# Design review: an antibody Fv against a Comamonas peptidase inhibitor

The target was a member of the peptidase inhibitor I78 family from Comamonas aquatica, or possibly one domain of that protein.

Target sequence: MQNCNPDKAQWAVGKTNTEHNVSEARKQAGAYMVRVLRPGQATTMEFNAERLNLEVDATGRIVAARCG

Starting Fv: VH: EVQLVESGGGLVKPGGSLKLSCAASGFTISKSGMSWVRQTPEKRLEWVAMILARGGNTYYPDSVKGRFTISRDNAKNTLYLQMSSLRSEDTAMYYCAREGDPFTLDYWGQGTLVTVSA VL: DIQMTQSPASQSASLGESVTITCLASQTSYYERAWYQQKPGKSPQLLIYAVSTRADGVPSRFSGSGSGTKFSFKISSLQAEDFVSYYCQQVYNETITFGGGTKLEIK

Modelled complex:
């Protein structure tokens, strides 16, 4: 039913947004897509059930993992 | 075996419209991401539309956004590309392609030619 | 917008030689890269995905590598059928971008 499980990506919160960490978070969440959202970044507003969103702070650390 | 067969190409005038079809067999179209990719006369490959397997979200590059619409009919196992406000730079061979994991285009059709000319 | 430069645009080589094709992107992507082969009059076909994984049936003389903004595709021990065109691919922010292509010609 769910295409993206954010609980499976929570291990990445607190880590840097390296290519490895972002790719593994996507795979473990079962998501087809991933995007890294930086402070102030303009992003699309549509809901995408197959996408993992990784919010990062100004230093590049992941602060939230949500599907949508 | 997986097959993708495009149709609906032809000659149109600038400002005109065309609807392309891609009949899929050997897999269920609703279970894969699907794309349209065009190849220009200069042999450049340009992605022009994507539809996701679940939820039906669609994505387009800026060059065609607002003019092209990707859709599918799951009952007919067929992908579509509705093109409008066509320009000469839209002249290309149009391929449909299945998206593998991750975002790779693992099967392509033979293409259908669209020529936009006054 | 992400820019990709594929080089060289054309390359001459002899049978049995090795060639390397390079794609350079203006930004790092969080998605893996792919390479396609296109024979004259045919549609493109997937050769390499996930940077370095060969698609089914692809001979071991084809290999890919790279990370960050630079990735490479190598053909070792060139055979006659390899003298065709090659394209790299990158994904960034729900968009797919192809390199400009490399035409490989027999010397």
């Amino acid at each position: 039913m769910q295409n993206c499980n954010p609980d499976k990506a929570q291990w990445a919160v607190g880590k840097t947004n390296t290519e490895h960490n972002v790719s593994e978070a996507r795979k473990q969440a079962g998501a087809y897509m991933v995007r890294v959202l930086r402070p102030g970044q303009a992003t699309t507003m549509e809901f995408n059930a197959e996408r993992l969103n990784l919010e990062v702070d100004a230093t590049g650390r992941i602060v939230a993992a949500r599907c949508g | 075996e997986v097959q993708l067969v495009e149709s609906g190409g032809g000659l149109v005038k600038p400002g005109g419209s065309l609807k392309l079809s891609c009949a899929a067999s050997g897999f269920t179209i609703s279970k894969s991401g699907m794309s349209w990719v065009r190849q220009t006369p200069e042999k450049r490959l340009e992605w022009v539309a994507m539809i996701l397997a679940r939820g039906g979200n669609t994505y387009y590059p800026d060059s065609v956004k607002g003019r092209f619409t990707i859709s599918r009919d799951n009952a007919k196992n067929t992908l579509y590309l509705q093109m409008s406000s066509l320009r000469s730079e839209d002249t290309a061979m149009y391929y449909c392609a299945r998206e593998g994991d991750p975002f790779t285009l693992d099967y392509w059709g033979q293409g259908t030619l669209v020529t936009v000319s006054a | 917008d992400i820019q990709m430069t594929q080089s060289p645009a054309s390359q001459s080589a002899s049978l049995g030689e090795s060639v390397t094709i390079t794609c350079l992107a203006s930004q790092t992507s969080y998605y893996e890269r792919a390479w396609y082969q296109q024979k004259p009059g045919k549609s493109p076909q997937l050769l390499i995905y996930a940077v370095s994984t060969r698609a089914d049936g692809v001979p071991s003389r084809f290999s890919g590598s790279g990370s960050g903004t630079k990735f490479s595709f190598k053909i070792s021990s060139l055979q006659a059928e390899d003298f065709v065109s090659y394209y790299c691919q990158q994904v960034y922010n729900e968009t797919i971008t192809f390199g400009g292509g490399t035409k490989l010609e027999i010397k």

The site spanned a helix bearing E19, R26 and K27, strand residues M33 to V36 and R51, and loops carrying Y32, E46 to E50 and the N-terminus. Target residues have no prefix, while H: and L: mark the binder's heavy and light chains, each numbered sequentially. All structures and outcomes here are model-based predictions, and none was tested experimentally.

## L:Y30→M and L:Y31→V

The binder bearing L:Y30→M and L:Y31→V was predicted to underperform the starting design. In CDR-L1, L:Y30 had rested against E19, V22 and V36, while L:Y31 had covered M33 and V34 and hydrogen-bonded to the V34 backbone. The mutant could not be placed reliably on the target. Losing both rings and the hydrogen-bonding hydroxyl was a plausible cause, but the two replacements could not be judged separately.

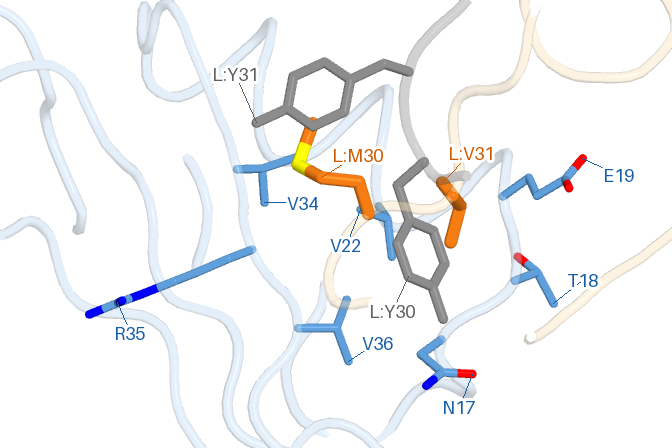
L:Y30→M and L:Y31→V near E19, V22, V34 and V36, with old side chains gray, new ones orange and target residues blue. In every panel, a dashed line is a polar contact in that particular model; a bond that most other predictions lack is treated as absent in the text.

## L:S29→Y and L:Y31→R

With L:S29→Y and L:Y31→R, predicted binding weakened. L:S29 had only grazed E19, so it had less to lose than L:Y31. Again the model settled on no dependable binding mode. Arginine may have been a poor substitute for a ring lying against nonpolar M33 and V34, although the added bulk at L:29 could also have mattered.

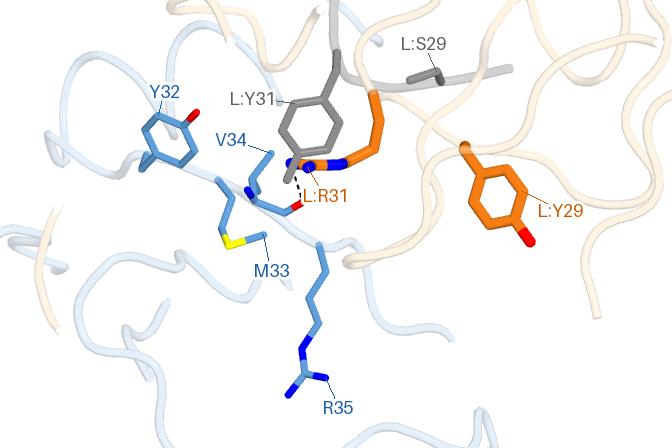
L:Y31→R and L:S29→Y, shown with target residues Y32 to R35.

## H:F103→R

The binder bearing H:F103→R was predicted to engage the target more tightly than the starting design, and became the running best. This CDR-H3 phenylalanine had touched Y32 and M33. Arginine gave up M33, stayed against Y32 and added a backbone hydrogen bond to it. Elsewhere, H:E99 settled against Y32, H:P102 against R26 and L:T28 against E19. No salt bridge to the arginine appeared, so the benefit may have come from a reseating of the loop.

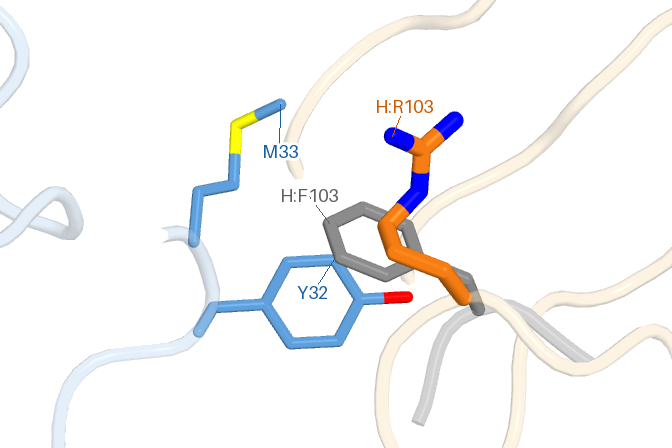
H:F103→R beside Y32 and M33.

## H:G33→P and H:N57→L

Grafting H:G33→P and H:N57→L onto the running best improved its modelled grip, and both were carried forward. In CDR-H1, proline reached Y32 where glycine had made no lasting contact. In CDR-H2, leucine lost the asparagine's hydrogen bond to the F47 backbone but lay against E46 as well as N48. The added nonpolar contact may have outweighed this loss, along with those of the H:R54 backbone bond to E50 and the H:E99 packing against Y32. Neither replacement was tested alone.

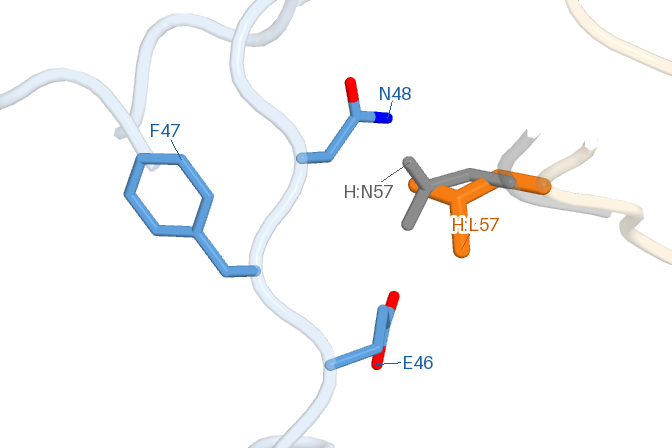
H:N57→L beside E46, F47 and N48.

## H:L57→F and H:R103→K

The mutant bearing H:L57→F and H:R103→K fell short of the running best in the predictions. Phenylalanine added F47 to the leucine's contacts, and lysine stayed against Y32 with a backbone hydrogen bond to it. Other contacts formed too, but H:Y59 lost its hydrogen bond to R51. The larger ring may have disturbed that nearby tyrosine, though the contacts gave no clear explanation.

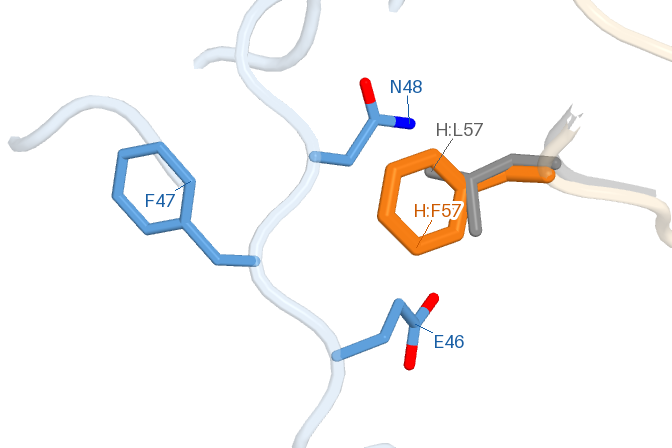
H:L57→F with the target loop residues E46, F47 and N48.

## H:R103→I and L:Y31→D

With H:R103→I and L:Y31→D, computed binding weakened sharply. Isoleucine kept Y32 and reached M33. Aspartate abandoned the tyrosine's contact with V34 and turned to the helix, meeting S23 and forming a salt bridge with R26. CDR-H2 contacts also shifted: H:L52 left Y32, and H:Y59 lost M33 and R51. The new charge pair apparently could not make up for poorer contact with the strands, though either replacement could have been responsible.

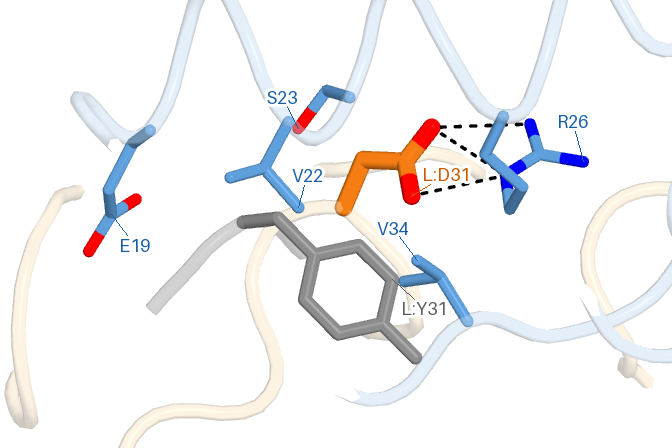
L:Y31→D among E19, V22, S23, R26 and V34.

## H:Y59→W

The binder bearing H:Y59→W was expected to engage the target less tightly than the running best. This CDR-H2 tyrosine had leaned on M33 and E46 while hydrogen-bonding to E46, N48 and R51. Tryptophan kept only M33, and L:N93 also lost contact with R35. A tyrosine hydroxyl can both donate and accept hydrogen bonds, which probably suited this polar cluster better than an indole that mainly donates.

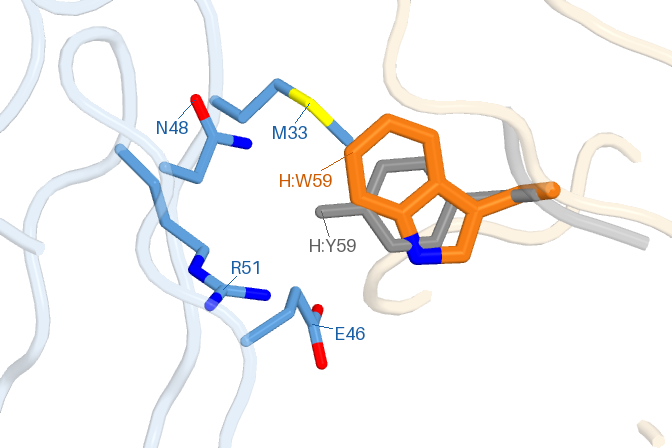
H:Y59→W beside M33, E46, N48 and R51.

## H:M50→L and H:Y59→W

Grafting H:M50→L and H:Y59→W onto the running best greatly loosened its predicted grip. Tryptophan again retained only M33. At H:50 in CDR-H2, a marginal contact with Y32 became an equally faint one with M33. The drop exceeded that for tryptophan alone, suggesting that leucine added a cost in this background, but its target contacts did not show why.

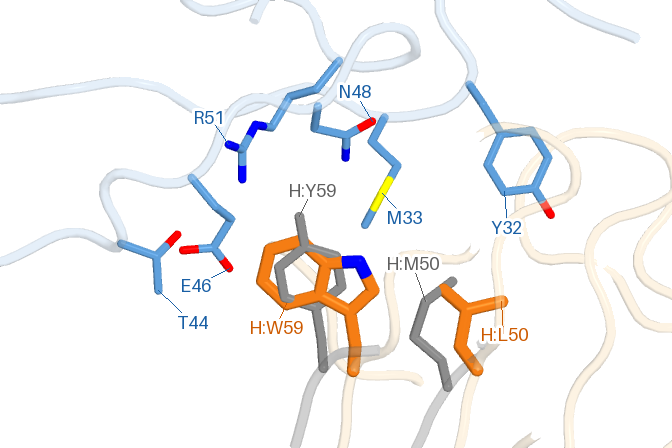
H:Y59→W and H:M50→L near Y32, M33, E46, N48 and R51.

## H:Y59→D and L:N93→D

The binder bearing H:Y59→D and L:N93→D was predicted to underperform the running best by a wide margin. Neither aspartate held a stable target contact, so the tyrosine's whole network disappeared, together with the CDR-L3 asparagine's contact with R35. The salt bridge from L:R33 to E19 also broke. Aspartate at H:59 was probably too short, and may have been repelled by E46.

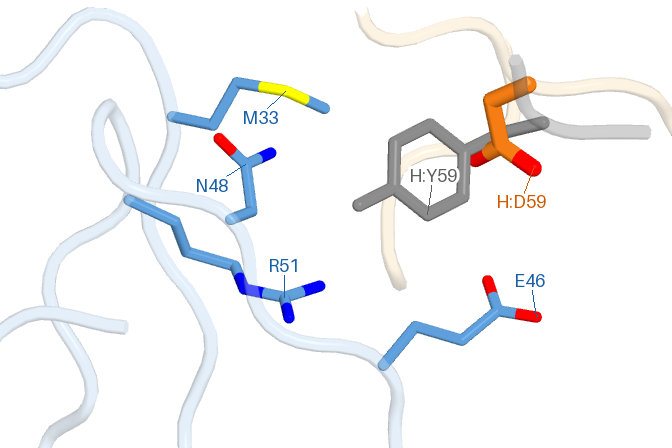
H:Y59→D with M33, E46, N48 and R51.

## H:Y59→S

With H:Y59→S, modelled binding weakened. Serine kept none of the tyrosine's contacts, and H:L57 slipped off E46. A hydroxyl alone therefore seemed insufficient. Taken with the tryptophan and aspartate mutants, this suggested that the position needed a ring to cover M33 and to hold a hydroxyl within reach of the polar cluster.

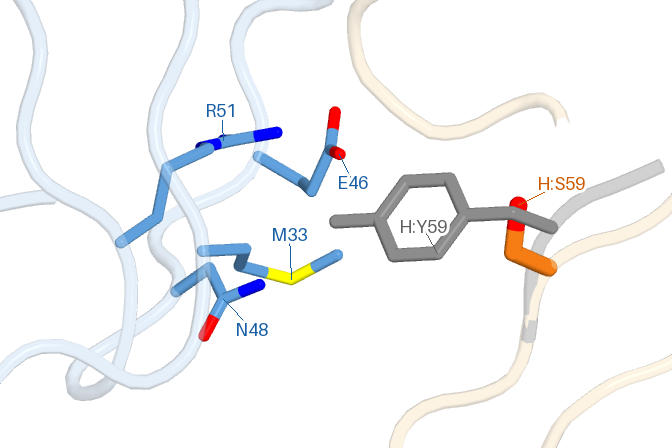
H:Y59→S near M33, E46, N48 and R51.

## H:R54→S

The binder bearing H:R54→S was predicted to engage the target about as tightly as the running best, and arginine was retained. In that design, this CDR-H2 residue had merely brushed M1 and E50. Serine touched M1 and hydrogen-bonded to E50 without a net gain, perhaps because polar contacts at the edge of a site compete with water.

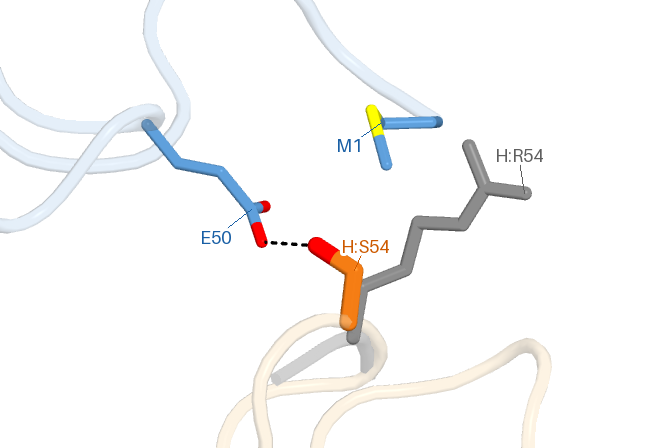
H:R54→S beside M1 and E50.

## L:T28→F

Grafting L:T28→F onto the running best left its computed grip essentially unchanged, and the replacement was not kept. Both side chains made only glancing contact with E19 from CDR-L1. The ring apparently found no nonpolar surface to cover.

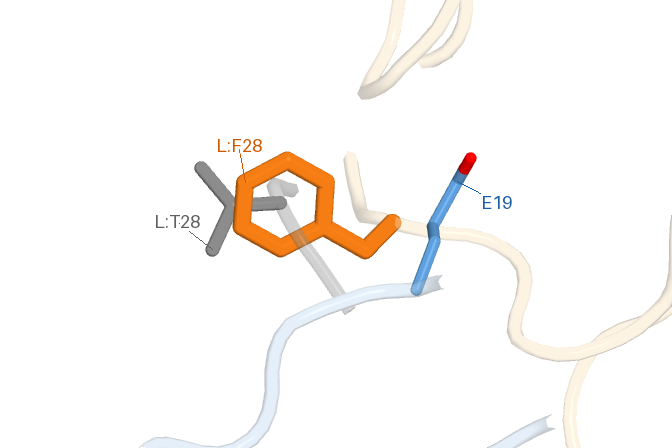
L:T28→F beside E19.

## L:E94→Y

The mutant bearing L:E94→Y fell far below the running best in the predictions. This CDR-L3 glutamate had touched M33 and formed a salt bridge with R51, despite lying near the like charge of E46. Tyrosine kept only M33, while H:Y59 lost R51 and H:L57 lost E46. New contacts from H:D101 and L:Y92 did not compensate. The glutamate may have both bound R51 and positioned it for H:Y59.

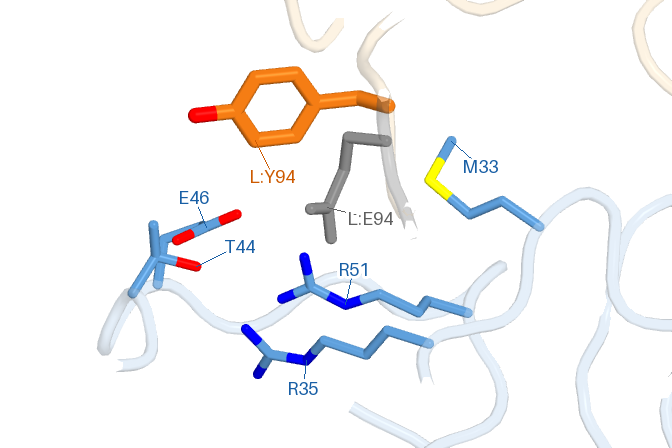
L:E94→Y among M33, R35, T44, E46 and R51.

## H:E99→Y

With H:E99→Y, predicted binding weakened greatly. The CDR-H3 glutamate had hydrogen-bonded to Y32, and the mutant yielded no trustworthy complex. A carboxylate is a good acceptor for a tyrosine hydroxyl, so the bulky replacement may have removed that pairing or crowded the space around Y32.

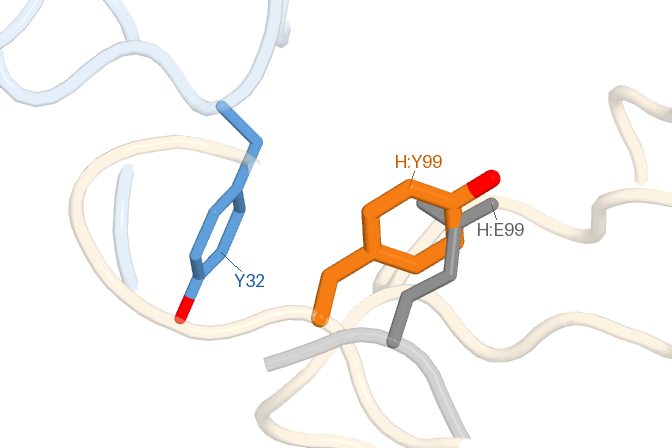
H:E99→Y beside Y32.

## L:E94→L

The binder bearing L:E94→L was predicted to engage the target far less tightly than the running best. Its placement was too uncertain for contacts to be read. Leucine could in principle cover M33, but could not reproduce the salt bridge with R51. As with tyrosine, the likely lesson was that this charge pair was worth more than relief from repulsion by E46.

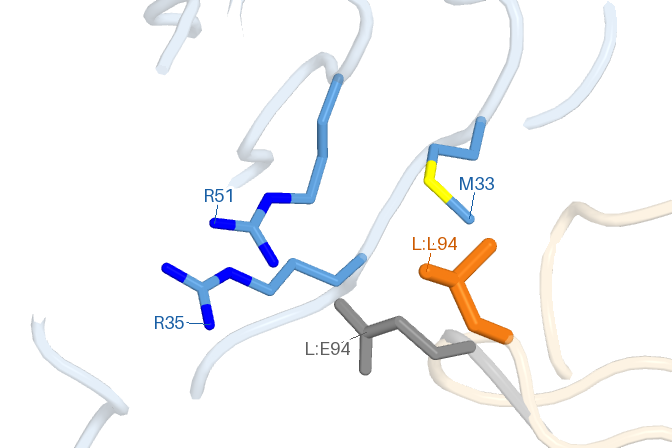
L:E94→L, laid onto the earlier design's pose, with M33, R35 and R51.

## H:G100→N

Grafting H:G100→N onto the running best improved its predicted grip, and the replacement was kept. Like glycine, asparagine only skimmed Y32, so direct contact did not explain the gain. However, neighboring H:D101 formed a salt bridge with R26, H:M50 met M33, and H:R54 regained its backbone hydrogen bond to E50. Replacing a flexible glycine may have favored a better-fitting shape of CDR-H3.

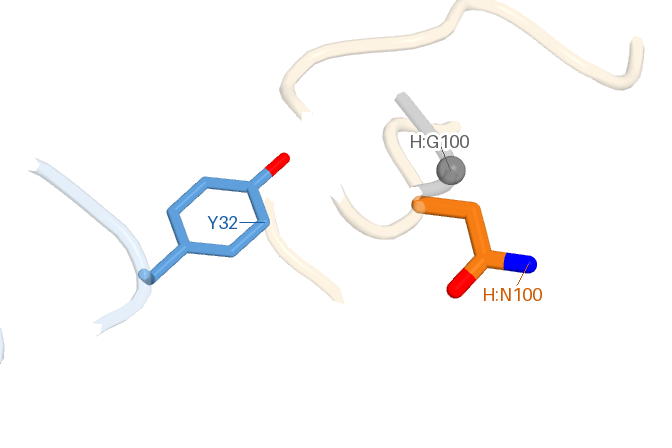
H:G100→N beside Y32.

## The resulting design

The overall best carried H:G33→P, H:N57→L, H:G100→N and H:F103→R, with the light chain unchanged. It was predicted to perform far better than the start, although confidence in its modelled interface was only moderate.

Final Fv: VH: EVQLVESGGGLVKPGGSLKLSCAASGFTISKSPMSWVRQTPEKRLEWVAMILARGGLTYYPDSVKGRFTISRDNAKNTLYLQMSSLRSEDTAMYYCARENDPRTLDYWGQGTLVTVSA VL: DIQMTQSPASQSASLGESVTITCLASQTSYYERAWYQQKPGKSPQLLIYAVSTRADGVPSRFSGSGSGTKFSFKISSLQAEDFVSYYCQQVYNETITFGGGTKLEIK

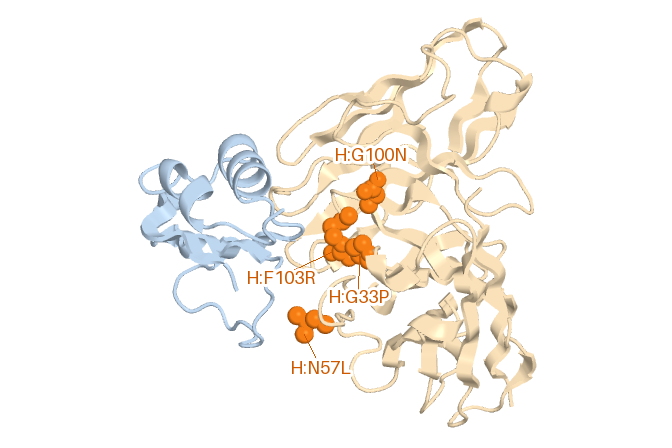
The whole final complex, with the target pale blue, the binder pale orange and side chains that differ from the start as orange spheres.

## What this target wants from a binder

The predictions favored a binder that surrounded Y32 and M33. Around Y32, that meant an acceptor at H:E99 and packing from H:P33, H:L52 and H:R103, with H:N100 probably helping indirectly. Beside M33, they favored tyrosine at H:59 for E46, N48 and R51, and glutamate at L:94 for R51. Leucine at H:57 suited the adjacent loop, though it was introduced only together with H:P33. Tyrosines at L:30 and L:31 covered the helix and strand, and evidence for keeping them likewise came from double mutants.

The predictions disfavored exchanging L:E94 or H:E99 for the bulky neutral residues tried, making H:Y59 larger or smaller, and combinations that removed L:Y31. H:54 and L:28 each tolerated one replacement and looked the safest to vary. Added contacts did not rescue mutants that broke the network around R51.